Student: The target is a bacterial molybdenum cofactor carrier, with this sequence: MLKKIMSGGQTGVDRAALDAAIAAGLAHGGWCPKGRLSEDGMVPSYYLLDETPRSGYLQRTAWNVRDSDGTLIIARRGLSGGSRYTRECALYAARPVMIVQPEDRDVSSAIYGWIVRHGLATLNVAGPRASSDPDIYAEARSIVEAFIGCDRRNTPEGF

The starting minibinder is: EEFYDVNMFDLIKELKKHAKSPEDFMEFMDFLFDNIDFEEIDEDDGGYIRFSKEQLEKIEKKLKQ

Computed backbone of the complex, before any changes:
């Protein structure tokens, strides 16, 4: 049963995941860089993120992988930059990781199935920042809202 | 002043190569963050970490333990 969404608080996919969790009444959290750094300034304080000891993005990304049950990456083909670094951290740490493209058919159902198969309670969500992919925030938010909805509909009631 | 630019993907691959377990890999990552005051250089296709020779020697010593 999914209980919490984490991210680094960056624009794009990170922020979309936090906004989707808040809108659904789901717990949210994660590590952000010292100084609450993001490309659009300080991560707003109503996102309940903790700061890593270092500024910069490498530590907070590694800690979000470490401190979650699994990592979902929402990105177009050909991972680069921070999204690729996130994948490599998860793989090398032997943590579950799933990569999806926004255009994938039935993507939210596939993510839900993966969450159930791995018994994920705390999910780290990652992907490109808004400056790298201007459409990604809206697409990621829709995907995350949808798989939270799958979790609610498929949760056994009255058994 | 002599500096060494290391592609961040090559760096974490090297850490993984020396790690005896996934937990060991995360320990090497935390060693790097806690003990090396490196500079991150952000680029479009990925990034680089800029090390001094002294910093690289610290990392190499840790990996050989």
């Amino acid at each position: 049963m999914l209980k919490k969404i984490m991210s680094g608080g960056q624009t794009g996919v990170d922020r979309a995941a936090l906004d989707a969790a808040i809108a659904a009444g789901l717990a949210h959290g994660g590590w952000c860089p010292k100084g609450r750094l993001s490309e659009d300034g300080m991560v707003p304080s109503y996102y309940l993120l903790d700061e890593t000891p270092r500024s910069g993005y490498l530590q907070r990304t590694a800690w979000n992988v470490r401190d979650s049950d699994g990592t979902l990456i929402i990105a177009r083909r050909g991972l680069s930059g921070g999204s690729r670094y996130t994948r490599e951290c998860a793989l090398y740490a032997a943590r579950p990781v799933m990569i999806v493209q926004p255009e994938d058919r039935d993507v939210s159902s596939a993510i839900y199935g993966w969450i159930v198969r791995h018994g994920l309670a705390t999910l780290n969500v990652a992907g490109p920042r808004a400056s790298s992919d201007p459409d990604i925030y809206a697409e990621a938010r829709s995907i995350v809202e949808a798989f939270i909805g799958c979790d609610r509909r498929n949760t056994p009631e009255g058994f | 002043e002599e500096f060494y630019d290391v592609n961040m993907f090559d760096l974490i691959k090297e850490l993984k190569k020396h790690a005896k377990s996934p937990e060991d890999f995360m320990e090497f990552m935390d060693f790097l963050f806690d003990n090396i005051d490196f500079e991150e250089i952000d680029e479009d296709d990925g990034g680089y970490i800029r090390f001094s020779k002294e910093q690289l020697e610290k990392i190499e010593k840790k990996l050989k333990q």

Where do they meet?

Tutor: The binder's first two helices lie against target helices bearing L58, W63, R66, Y85 and Y92, while its loops and strands reach target R54, Y57 and R129. All structures and binding outcomes here are predictions, with no affinity measurements behind them.

Student: What happens when the binder takes I12L and M26V?

Tutor: Predicted binding is improved, and this variant becomes the working design. Leucine keeps isoleucine's place against target Y85, E88 and Y92, while the shorter V26 stays on target R66 but leaves A93. Leucine's shape may suit the aromatic patch better, though either replacement could be responsible.

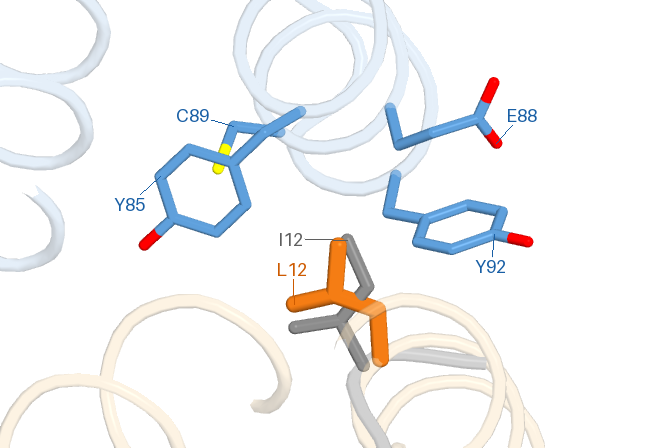
I12L beside target Y85, E88, C89 and Y92, with the old side chain gray, the new one orange and the target blue. The close-ups each come from a single predicted structure, whose polar contacts are dashed; only those that persist from model to model count as bonds in the text.

Student: And adding F9V, K16A and D30E?

Tutor: That gives a better predicted binder, which we carry forward. V9 gives up target Y85 but keeps R84 and E88, and A16 still meets Y92. E30 preserves the salt bridge to target R66 and lies against W63, where aspartate made a hydrogen bond. Binder L12 also reaches target C89, so smaller neighbors may let the helix settle closer.

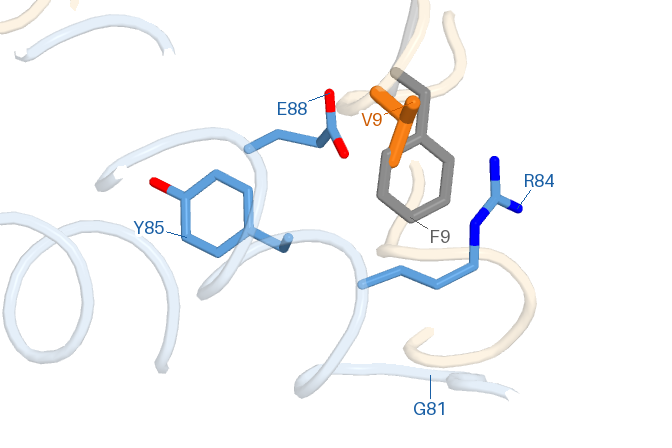
F9V with target G81, R84, Y85 and E88.

Student: What about K13R with E43V?

Tutor: Predicted binding is essentially unchanged, so the working design stays. R13 sits near the similarly charged target R84. Valine loses E43's contact with target Y57 and its salt bridge to R129, suggesting that this bridge is dispensable.

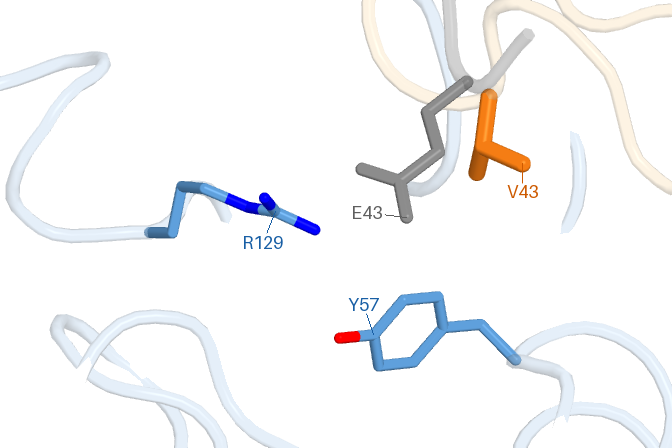
E43V with target Y57 and R129.

Student: How do L12M and I36Q fare?

Tutor: They rank far worse and are dropped. M12 touches the same target residues as leucine, and Q36 keeps the backbone hydrogen bond to target R54, so the contacts don't explain the loss.

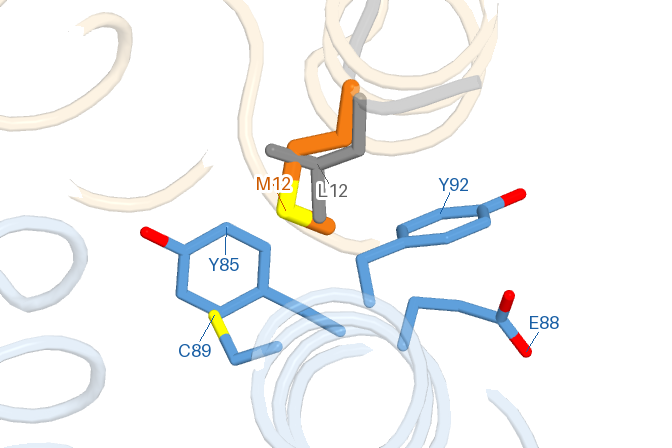
L12M with target Y85, E88, C89 and Y92.

Student: Suppose we make M29L, D37E and D45E.

Tutor: The set is predicted to be harmless, but offers no reason to switch. L29 rests on target A62, which methionine only grazed, and position 37 remains without a lasting contact. E45 trades a salt bridge with target R84 for bridges to R60 and R129, while binder E43 loses its own to R129. The acids may simply be exchanging roles.

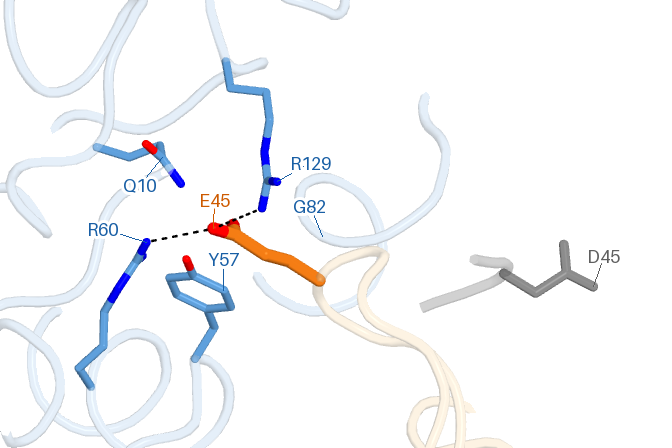
D45E with target Q10, Y57, R60, G82 and R129, the old binder superimposed on the new pose.

Student: What do F38R, E43R and D44E do?

Tutor: They rank worse, so we leave them. R38 makes a backbone hydrogen bond to target R54 but loses the ring's packing there. R43 gives up target Y57 and R129, and E44 finds no steady partner. Adding positive charge near an arginine-rich surface plausibly costs something.

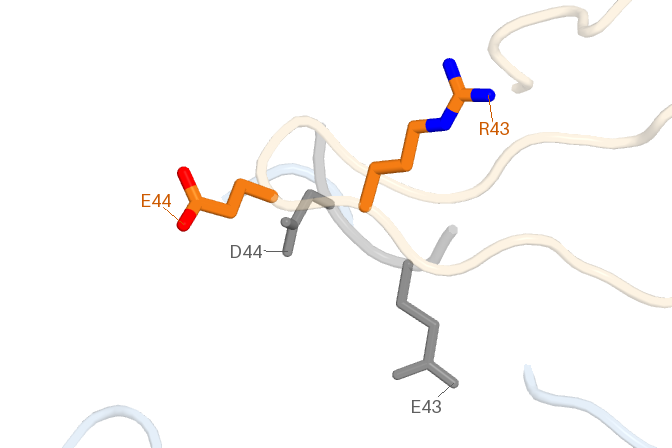
E43R and D44E, the old binder superimposed on the new pose, with no target residue near enough to draw.

Student: And M8P, E43V, D44E and D45E together?

Tutor: These are predicted to stabilize the complex, giving a new working design. P8 keeps target Y85 but releases L58, and V43 lies against Y57 and L58. Where D44 hardly reached the target, E44 hydrogen-bonds to Q10, rests on Y57 and forms salt bridges with R60 and R129. E45 moves from target R84 to R129.

Student: Haven't those loop replacements appeared before?

Tutor: Yes, each in a variant that brought no gain. They may work jointly, with valine covering the hydrophobic patch while the longer acids reach the arginines, but P8 could also contribute.

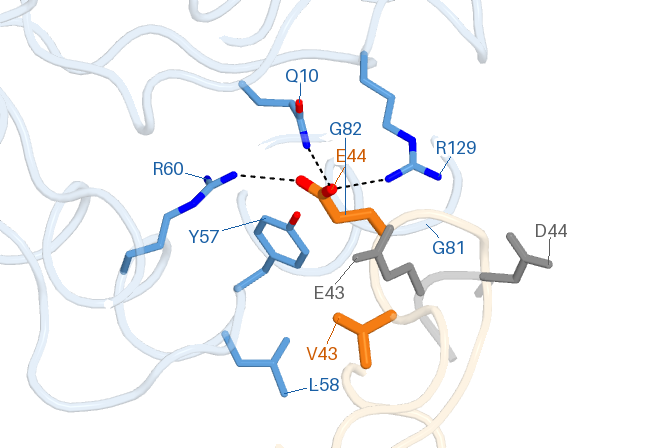
E43V and D44E with target Q10, Y57, L58, R60, G81, G82 and R129.

Student: What comes of M29L, L32F and I59L?

Tutor: The ranking stays about level, and so we keep the working design. L29 again meets target A62, F32 only brushes R54, as leucine did, and binder position 59 stays off the interface. Binder F33 loses some packing while P8, V9 and V26 gain some, perhaps evening things out.

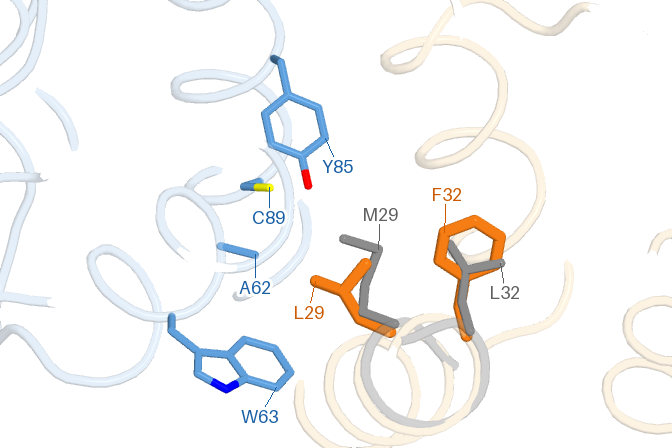
M29L and L32F with target A62, W63, Y85 and C89.

Student: Consider P22L, V26A, E40L and I49S.

Tutor: Predicted binding is sharply reduced, with no reliable pose, and the variant is discarded. Previously P22 and V26 covered target A93, I49 touched L58, and E40 hydrogen-bonded to the backbone of Y57 and L58. Leucine's side chain cannot make those bonds, and serine offers little hydrophobic surface, but no single cause can be isolated.

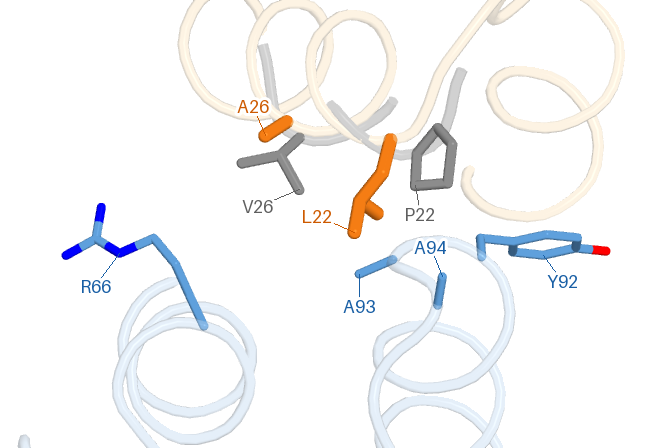
P22L and V26A superimposed on the earlier pose, with target R66, Y92, A93 and A94.

Student: How about P8F, A16Y, I36D and F38E?

Tutor: This is a much poorer predicted binder, so it is set aside. F8 adds target L58 to Y85, Y16 stays on Y92, and D36 keeps the backbone bond to R54. E38, however, loses phenylalanine's packing and backbone bond to that arginine. Opposite charge may be no substitute for a ring here, though the bulkier helix residues could also interfere.

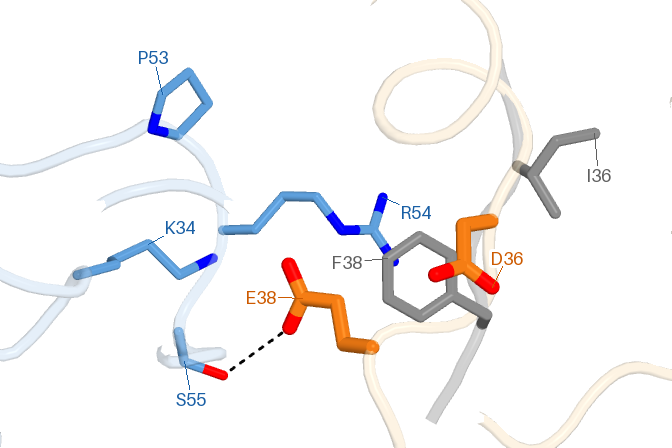
F38E and I36D with target K34, P53, R54 and S55, the old binder superimposed on the new pose.

Student: What follows from V9R, K13L, D37L and E44D?

Tutor: They are predicted to be very harmful and aren't kept. The binder can't be placed with confidence, so its new contacts are unknown. Arginine would put positive charge where V9 touched target R84, and aspartate may fall short of E44's partners. K13 had rested on target Y92, while D37 scarcely touched R54.

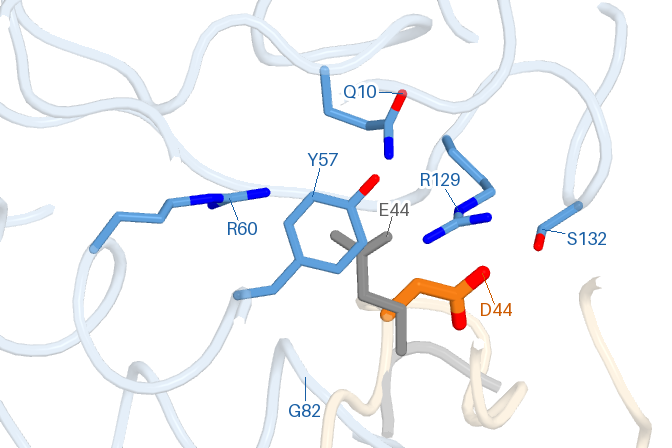
E44D with target Q10, Y57, R60, G82, R129 and S132.

Student: And L12R, L32F and E44S?

Tutor: That variant ranks far worse and is dropped. R12 hydrogen-bonds to target Y85 and still touches Y92, but loses E88 and C89. S44 keeps only a hydrogen bond to target R129, without the salt bridges. F32 makes no lasting contact and appeared earlier in a harmless set, so suspicion falls on the other two.

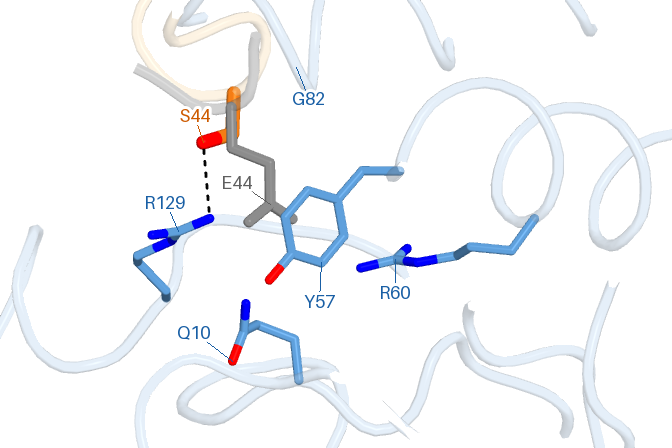
E44S with target Q10, Y57, R60, G82 and R129.

Student: What if we make P22V, L32Q and F33L?

Tutor: They are predicted to destabilize the complex greatly, so we stay put. V22 retains target A93 and A94, and Q32 loses only a glancing contact. F33 lay among target R54, L58, Q59 and A62, with a backbone bond to R54, whereas leucine merely grazes that arginine. Leaving this pocket underfilled is the likeliest cause.

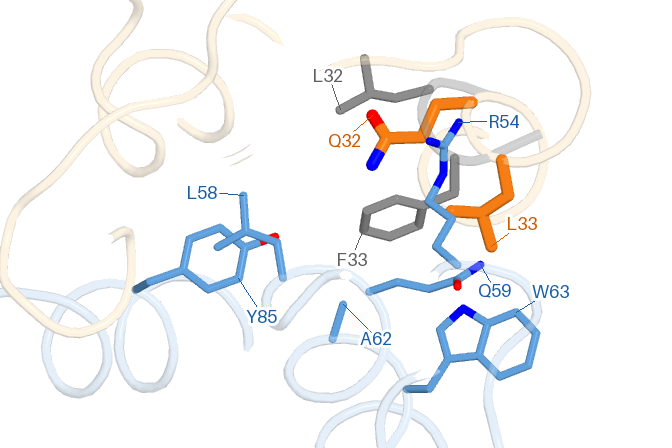
F33L and L32Q with target R54, L58, Q59, A62, W63 and Y85.

Student: How does L12F with E44I compare?

Tutor: Predicted binding is reduced, and neither is kept. F12 gains target L58 and loses E88, while holding Y85, C89 and Y92. I44 still lies on target Y57 but cannot bond to Q10, R60 or R129. The lost polar contacts may matter, as may the ring's bulk.

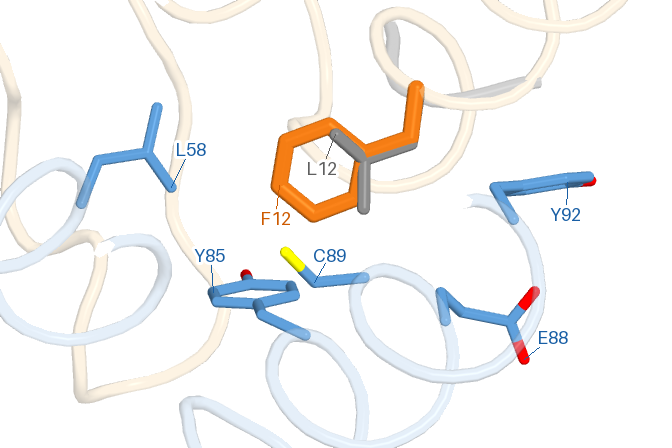
L12F with target L58, Y85, E88, C89 and Y92.

Student: What about L12G, F38H, E45S and I49K?

Tutor: The variant ranks far worse, lacks a dependable pose and is rejected. Glycine removes the side chain that sat between target Y85 and Y92, and tends to loosen helices. The other replacements alter residues that met target R54, R129 and L58, so the damage may be shared.

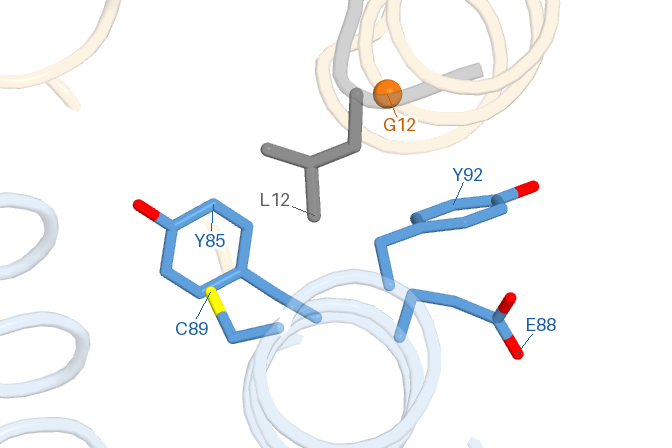
L12G superimposed on the earlier pose, with target Y85, E88, C89 and Y92.

Student: And K13R, A16K and L63I?

Tutor: Predicted binding is about the same, and the working design stands. R13, like lysine, touches target Y92 near R84, and K16 meets Y92 as alanine did. Binder position 63 has no steady target contact either way. These positions seem fairly tolerant.

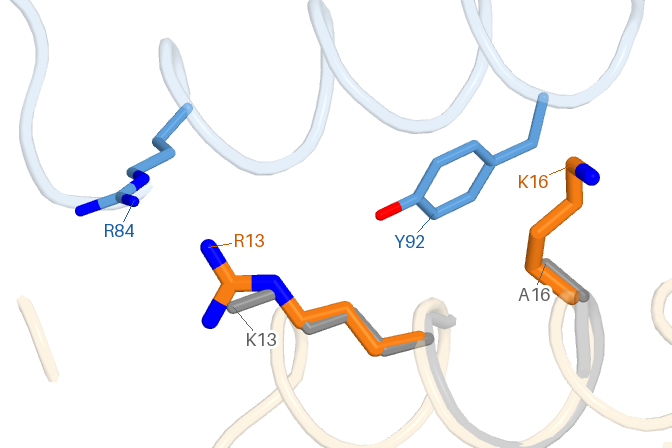
K13R and A16K with target R84 and Y92.

Student: Which design is best overall?

Tutor: The one carrying M8P, F9V, I12L, K16A, M26V, D30E, E43V, D44E and D45E. It is a far better predicted binder than the start, with a confidently modelled interface. Its sequence is: EEFYDVNPVDLLKELAKHAKSPEDFVEFMEFLFDNIDFEEIDVEEGGYIRFSKEQLEKIEKKLKQ

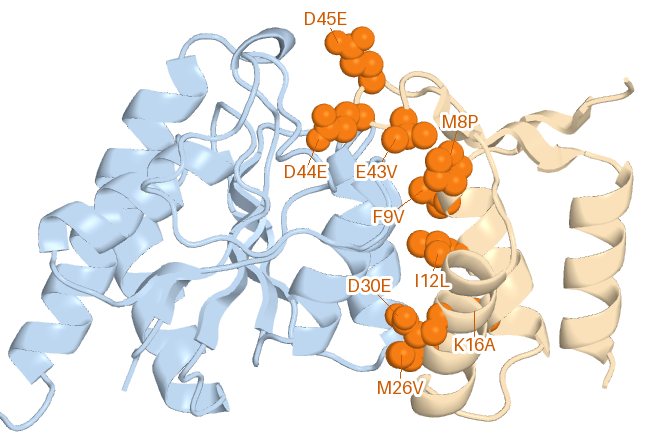
The final complex, with the target pale blue, the binder pale orange and side chains that differ from the start as orange spheres.

Student: So what does this target want from a binder?

Tutor: The predictions favor hydrophobic packing flanked by acids. On the binder, that means leucine at 12 between target Y85 and Y92, compact residues at 8, 9 and 26, and phenylalanines at 33 and 38 beside target R54. Binder V43 and I49 cover target L58, and P22 and F25 cover A93. Glutamates suit position 30 near target R66, 40 against the backbone of Y57 and L58, and 44 and 45 at the R60 and R129 patch.

Replacements came in groups, so individual roles remain inferences. Still, the predictions argue against replacing L12, shrinking F33, losing the ring at 38, removing E44's charge or reach, and adding positive charge at 9, 38 or 43, near the target's arginines.